Designing a minibinder against a Holliday junction resolvase

How does a small helical protein hold a surface where oily and charged side chains lie side by side? Covering hydrophobic groups releases water and favors association, but covering polar groups is costly unless they find new partners. This site on a Holliday junction resolvase from Pseudomonadota poses that problem. All structures and binding effects described here come from computation and are not laboratory observations.

Target sequence: MNNEIKWTHPELVEIGYNYVLKQLKFPIAAKELKCIGSREQPDVIAFRSNCSLMIECKTSMADFRADFKKPERQGLLSSIGNYRLYLAPKGLIKLSLIPERWGLLEVNDKGKVEVVKFMRGNIYIGNHAPEVHQEDDDYFHLSDLEKERAFLYSMMIR

Starting binder: SDFLDALANRDGTISPLELDRLVRARLESLAGGELTQSIRNALIDIMFEFADAQEEHGPDVGLSRDQRRRLAALEREARRQRRRRQ

Modelled complex:
């Protein structure tokens, strides 16, 4: 019996984009933002005044495995996003493979987002106060603010 | 090696991510620094194979003989990497 739920990558990106804006209520976000000089191109990047969030959409286990091999995931290079989520069709990614501090969103057969692993409550904490506001410590990453400044610039001039 | 034998004789389940973390720390120690991409990628491939085996056969499944052999080869390569740095 094969009950695989299938979504194309562009569909997942659109779903993730709408989720960040409408459910997480981030005021600004971009899909597949290209930033000249950046190795990274997040599927969705979103900002509040004090923090950032990114989503990586995966359509296959091979795609997910390739993400693990990136130097930013291996601790060799800094990365963007104070909060980082994988988004995938339901059943694709095993929860046991989701790295520490990363969340997992699943899209069911009706296109609805289900939160499998992520923090509860408001998302406000960024690099400026990681020691003072550790309520979100389980999902918080220190991000590369210089890279994020470049992404914000790219968003403004698109 | 004693490390791989200890890992194989562990009296509990080890998750795929814990396997990666423990082996990576060991290999970095042997290499005296940052691992090459080849070593890192090989370890990640073994971790995903390990995860697949646990999904199919249960969380108590340990490292296969082939996986242990491949990890031992990575230990030897990490030692070679250290020597090249000296």
């Amino acid at each position: 019996m094969n009950n695989e739920i299938k979504w194309t990558h562009p569909e997942l990106v659109e779903i993730g984009y709408n989720y960040v804006l409408k459910q997480l209520k981030f005021p600004i976000a971009a899909k597949e933002l290209k930033c000249i000089g950046s190795r990274e191109q997040p599927d969705v990047i979103a900002f509040r005044s004090n923090c950032s969030l990114m989503i990586e959409c995966k359509t296959s286990m091979a795609d997910f495995r390739a993400d693990f091999k990136k130097p930013e995931r291996q601790g060799l290079l800094s990365s963007i996003g104070n909060y980082r989520l994988y988004l995938a069709p339901k059943g694709l990614i095993k929860l046991s493979l989701i790295p520490e501090r990363w969340g997992l969103l699943e899209v069911n057969d009706k296109g609805k987002v289900e939160v499998v692993k992520f923090m509860r409550g408001n998302i406000y904490i960024g690099n400026h106060a990681p020691e003072v506001h550790q309520e979100d410590d389980d999902y918080f990453h220190l991000s590369d603010l210089e890279k994020e400044r470049a992404f914000l610039y790219s968003m403004m001039i698109r | 090696s004693d490390f791989l034998d200890a890992l194989a004789n562990r009296d509990g389940t080890i998750s795929p991510l814990e396997l990666d973390r423990l082996v990576r720390a060991r290999l970095e120690s042997l290499a005296g620094g940052e691992l090459t991409q080849s070593i890192r990628n090989a370890l990640i491939d073994i971790m995903f194979e390990f995860a697949d085996a646990q999904e199919e056969h249960g969380p108590d499944v340990g490292l296969s003989r082939d996986q242990r052999r491949r990890l031992a080869a990575l230990e030897r390569e990490a030692r070679r990497q250290r020597r090249r740095r000296q």

The starting binder engages the target mainly through helices 2 and 3. Its L17, I44, M47, F48 and A51 meet a hydrophobic patch around the target's F68 and L97, while its acidic side chains pair with the target's lysines K69 and K94 at the rim. Every mutation below is in the binder, and each mutant is compared with the baseline, the best design up to that point.

1. What does D45→S + F48→Y do in helix 3? It is predicted to impair binding severely, and the mutant cannot be placed reliably on the target. In the baseline, D45 forms a salt bridge with the target's K69, and F48 nestles among the target's M61, F64, R65, F68 and L97. Serine gives up the charge and tyrosine may force a hydroxyl into an oily pocket, so either could be responsible.

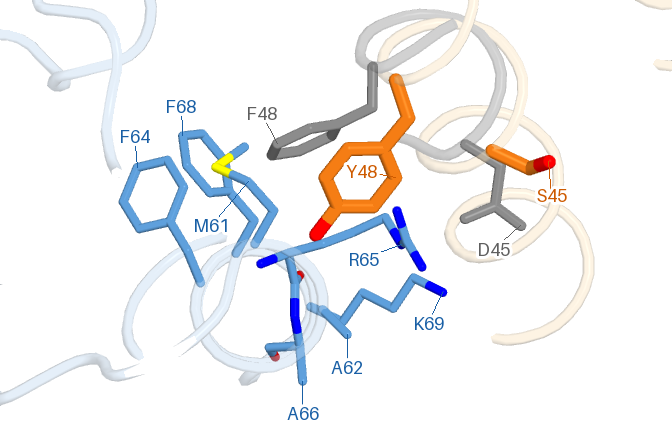
D45→S + F48→Y overlaid on the earlier pose near the target's M61, F64, R65, F68 and K69, with old side chains gray, new ones orange and target residues blue. Throughout, dashed lines are the polar contacts of just the one model drawn; the description keeps to bonds found in a majority of the models.

2. How does D20→Y + E34→Q fare? It is expected to enhance affinity and becomes the baseline. D20, in helix 2, has no lasting partner, whereas Y20 lies against the target's F68 and hydrogen-bonds to its Q74. Loop residue 34 touches the target's L76 before and after, and the binder's M47 now reaches the target's L97. Tyrosine is the likelier contributor, since its ring and hydroxyl suit a boundary between oily and polar surface.

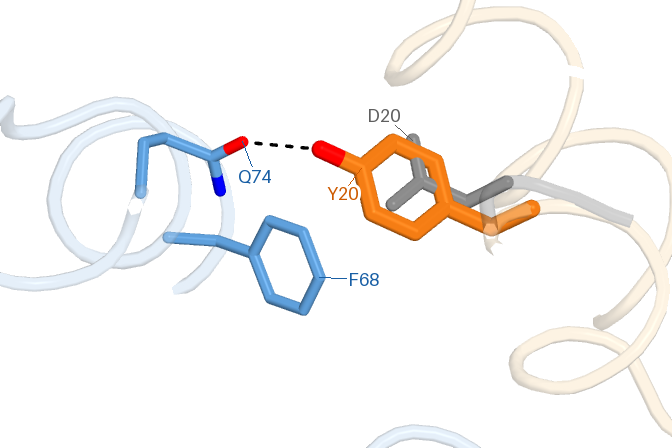
D20→Y with the target's F68 and Q74.

3. What follows from L17→W + I44→Q? The calculation strongly disfavors it and finds no trustworthy binding arrangement. Both original residues, from helices 2 and 3 respectively, lean on the target's F68, and I44 also meets its K69. Tryptophan may be too bulky here, and glutamine too polar for covering an aromatic ring.

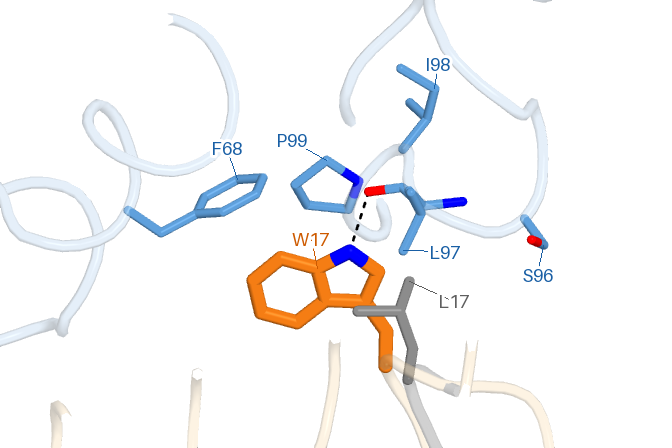
L17→W beside the target's F68, L97 and P99.

4. And R10→K + L17→R? This mutant is far inferior by the score. Loop position 10 stays clear of the target with either residue. R17 keeps leucine's contact with the target's F68 and also touches its L97 and P99, so more contact need not mean a better design. Placing a charge against hydrophobic surface probably costs more than the packing returns.

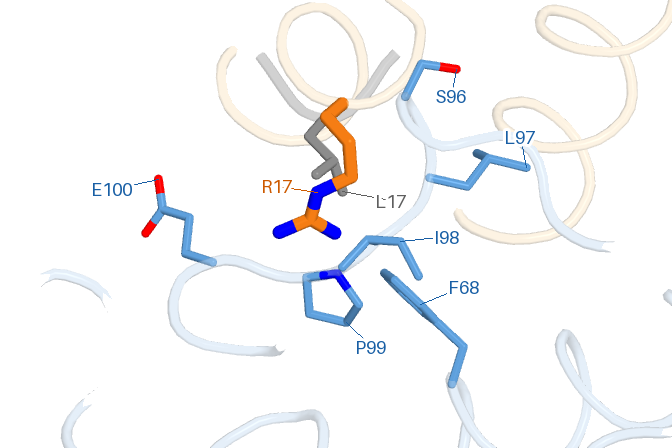
L17→R near the target's F68, L97 and P99.

5. What about L17→R + D52→A? It is expected to reduce affinity. Here R17 leaves the target's F68, hydrogen-bonds to the backbone of its I98 and approaches its K117, a like charge. In helix 3, A52 loses the salt bridge D52 makes with the target's K94, although the binder's D45 gains one with the target's R65. Arginine at 17 is the common suspect in this mutant and the previous one.

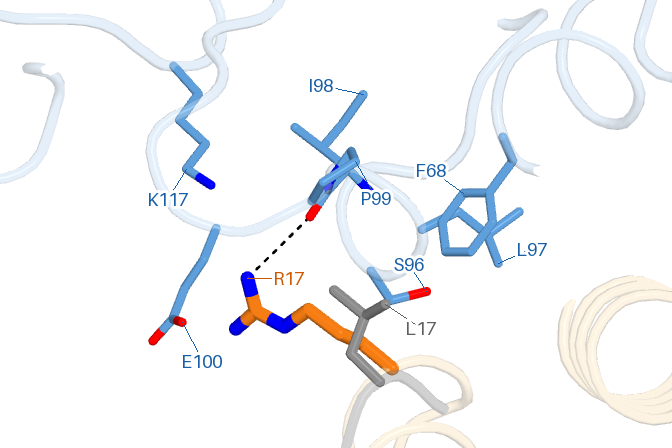
L17→R near the target's F68, I98 and K117.

6. Where does Y20→A + I44→T lead? The pair is predicted to impair binding. Alanine loses both the packing against the target's F68 and the hydrogen bond to its Q74. T44 still meets the target's F68 and K69, but with a more polar side chain, and the binder's M47 and A51 slip off the target's L97. The hydrophobic patch appears less well covered.

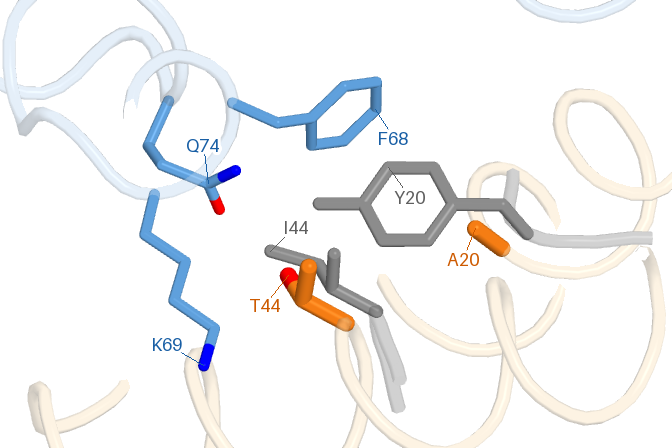
Y20→A + I44→T with the target's F68, K69 and Q74.

7. How does I44→V + Q81→E compare? It is about level by the score, so the baseline stays. Valine preserves the contacts with the target's F68 and K69, position 81 in helix 4 remains outside the interface, and the binder's D45 picks up a salt bridge to the target's R65. Position 44 seems to tolerate a smaller branched hydrocarbon.

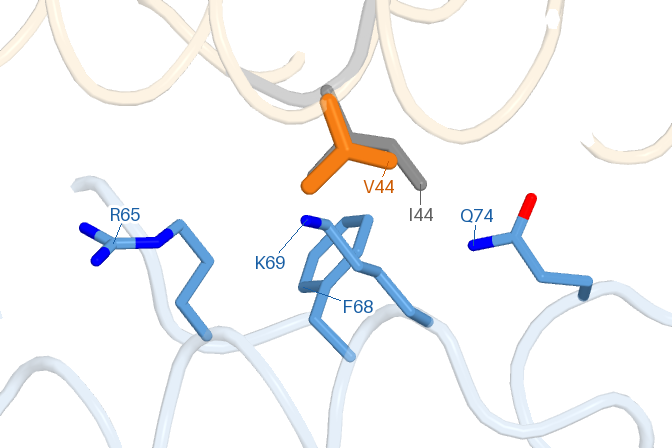
I44→V among the target's R65, F68, K69 and Q74.

8. What is the effect of I14→L + E56→R? The calculation favors it, and both mutations are carried forward. Neither loop position 14 nor position 56 in helix 3 holds onto the target before or after, and the binder's M47 loses touch with the target's L97. The contacts do not explain the gain.

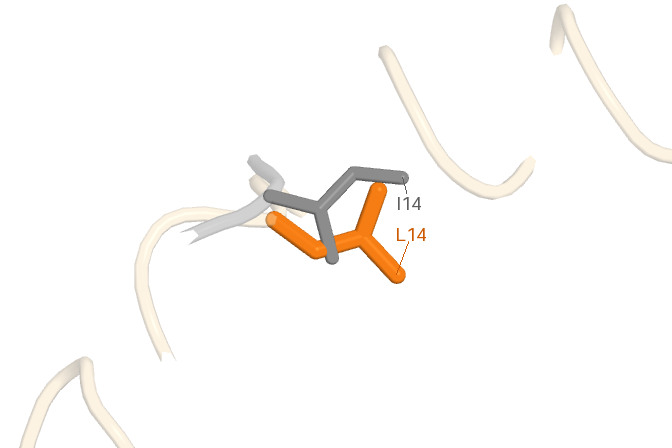
I14→L, with no target residue near enough to draw.

9. What happens with L17→P + Y20→K, both in helix 2? It is expected to hurt badly. P17 trades the target's F68 and L97 for its P99, while K20 only grazes that F68 and loses the hydrogen bond to the target's Q74. The binder's R24 and R40 make extra contact with Q74, but that apparently cannot replace the lost hydrophobic cover.

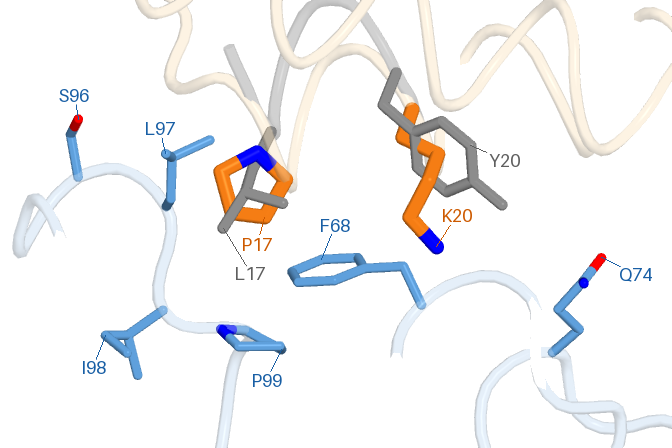
L17→P + Y20→K near the target's F68, Q74, L97 and P99.

10. How is F48→L + E55→K judged? It is far inferior by the score, and no dependable complex emerges. Leucine is hydrophobic but lacks the broad, flat ring that F48 fits between the target's M61, F64 and F68. Further along helix 3, E55 forms a salt bridge with the target's K94, which a lysine would be expected to repel. The two effects cannot be separated.

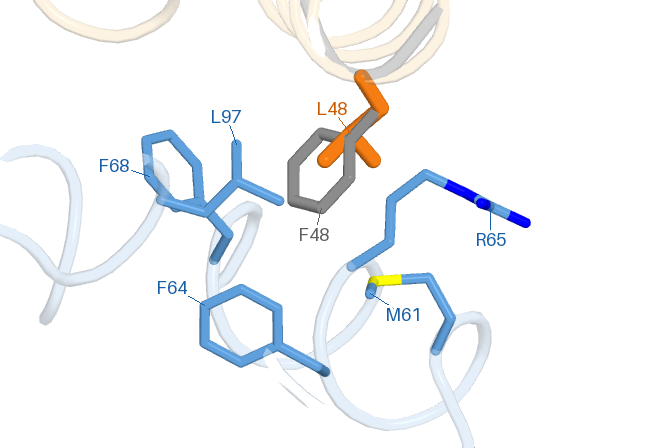
F48→L overlaid on the earlier pose, with the target's M61, F64, R65, F68 and L97.

11. What comes of Q37→E + I46→V + Q81→L? It is predicted to improve binding and becomes the baseline. None of these positions, in helices 3 and 4, engages the target directly in either design. Elsewhere, the binder's Y20 and R40 begin to rest against the target's Q74, with R40 leaving the target's L76. A shift in fit may be involved, but no single mutation can take the credit.

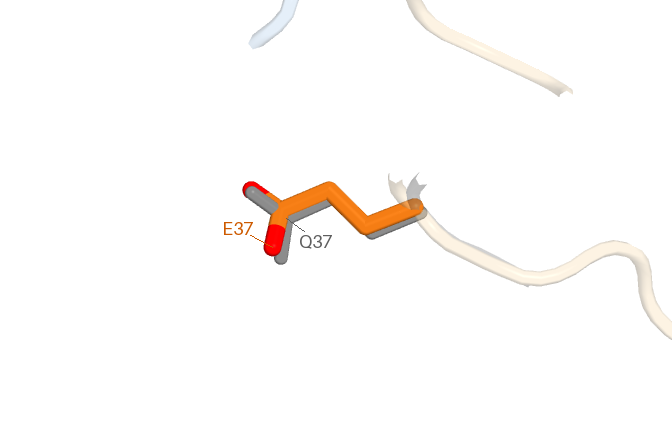
Q37→E, with no target residue within drawing range.

12. What does R24→N + I44→S bring? A large drop in affinity is expected. From helix 2, R24 hydrogen-bonds to the target's Q74, including its backbone, and the shorter asparagine makes no such link. S44 stays next to the target's F68 and K69 but offers little hydrocarbon. A polar anchor and hydrophobic packing probably suffer together.

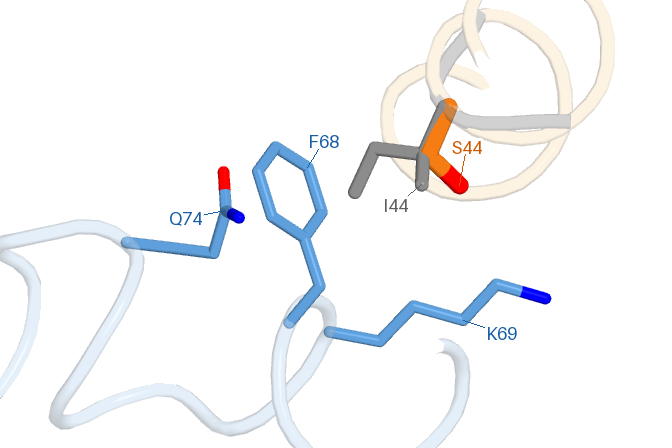
I44→S with the target's F68, K69 and Q74.

13. How does T13→P + D52→E turn out? Predicted binding is essentially unchanged, and neither mutation is kept. Loop position 13 remains away from the target. E52 retains the negative charge but not the salt bridge to the target's K94, which suggests that this bridge contributes little.

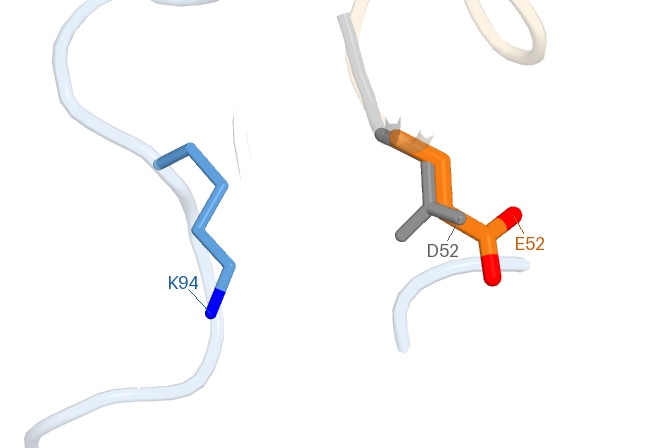
D52→E and the target's K94.

14. And P16→A + Y20→V in helix 2? The calculation disfavors it heavily. P16 rests on the target's S96, whereas A16 merely brushes its L97. V20 reaches neither the target's F68 nor its Q74, though the binder's R40 returns to the target's L76. Hydrophobicity alone seems insufficient at position 20, where tyrosine also supplies length and a hydrogen bond.

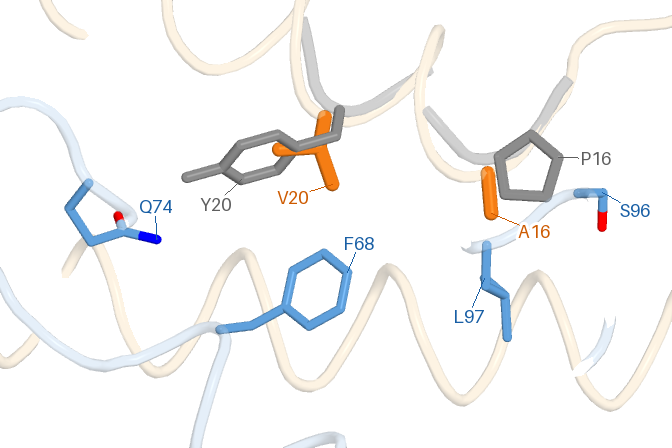
P16→A + Y20→V near the target's F68, Q74, S96 and L97.

15. What results from R40→D + E55→K in helix 3? These charge reversals are predicted to impair binding greatly, leaving the binder's position uncertain. In the baseline, R40 lies along the target's Q74 and E55 along its K94. Aspartate may be too short to replace arginine, and K55 would again face a like charge.

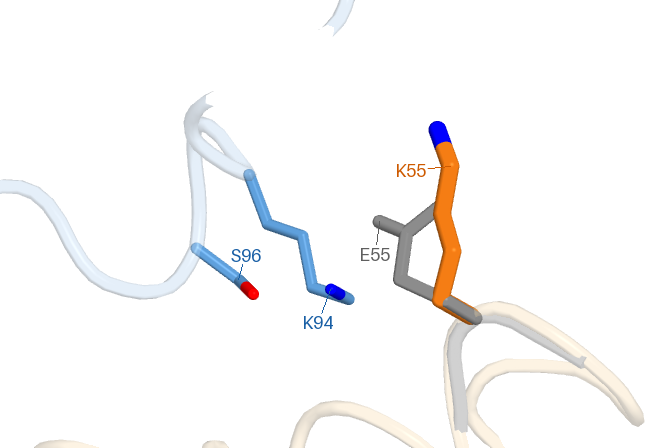
E55→K overlaid on the earlier pose, near the target's K94 and S96.

16. How does P16→Q + N41→D do? It is expected to hurt substantially. Q16 keeps the contact with the target's S96 and adds its L97. D41, in helix 3, touches the target's K69 as asparagine does, without forming a salt bridge, while the binder's D45 gains one with the target's R65. These contacts leave the loss unexplained, though proline may help shape the start of helix 2.

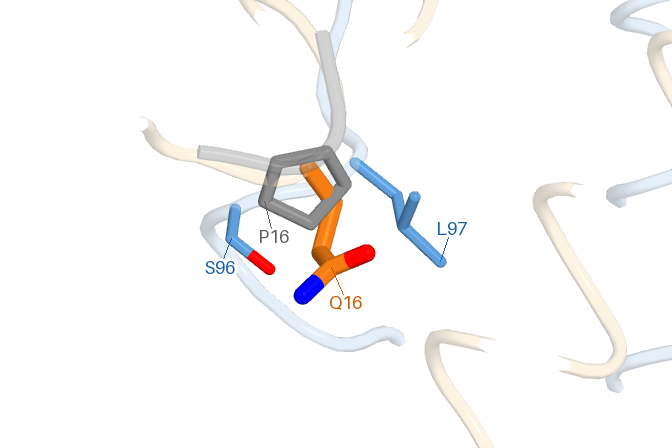
P16→Q beside the target's S96 and L97.

17. What about P16→K + F48→R? The mutant is far inferior by the score and has no reliable placement. It replaces the proline that meets the target's S96 and the ring lodged beside the target's M61, F64 and F68. Arginine would bring a charge into that oily pocket, close to the target's positive R65, which is plausibly costly.

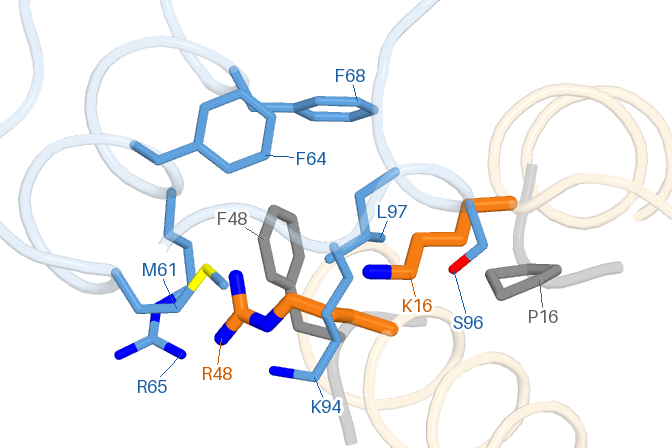
P16→K + F48→R overlaid on the earlier pose, near the target's F64, R65, F68, S96 and L97.

18. What does F48→K + E55→Y do? It is expected to reduce affinity sharply, and the modelled complex is unreliable. Lysine would put a charge where F48 covers the target's hydrophobic pocket, and tyrosine removes the acid lying against the target's K94. Every replacement of F48 fares very poorly, though always alongside another mutation.

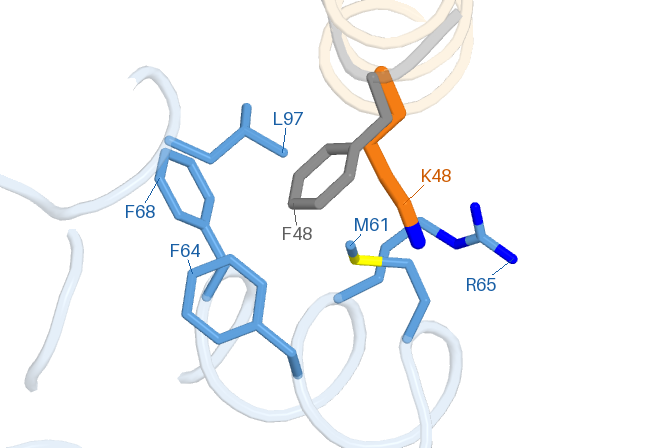
F48→K overlaid on the earlier pose, with the target's M61, F64, R65, F68 and L97.

The best design overall is mutant 11, which carries I14→L + D20→Y + E34→Q + Q37→E + I46→V + E56→R + Q81→L. It is far superior to the start by the score, and its interface is predicted with confidence.

Final binder: SDFLDALANRDGTLSPLELYRLVRARLESLAGGQLTESIRNALIDVMFEFADAQERHGPDVGLSRDQRRRLAALEREARRLRRRRQ

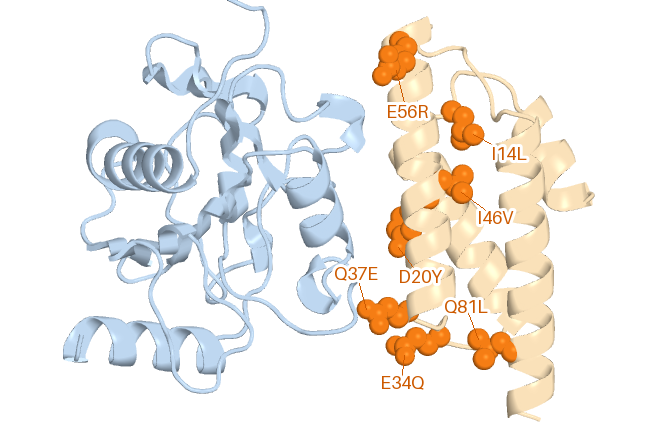
The final complex, with the target pale blue, the binder pale orange and side chains that differ from the start as orange spheres.

What, then, does this target want? Because mutations come in groups, each preference is an inference. The predictions favor a hydrophobic center over the target's F68 and L97: phenylalanine at binder position 48, leucine at 17, and isoleucine or valine at 44, with M47 and A51 alongside. At the edge they favor tyrosine at 20, spanning the target's F68 and Q74, arginines at 24 and 40 against that Q74, and proline at 16. They also favor keeping the binder's acidic D45 and E55 opposite the target's K69 and K94, while the salt bridge from binder position 52 looks dispensable. The changes to avoid are charged or polar groups in the hydrophobic center, tryptophan or proline at 17, loss of the rings at 20 and 48, and a positive charge facing the target's K94.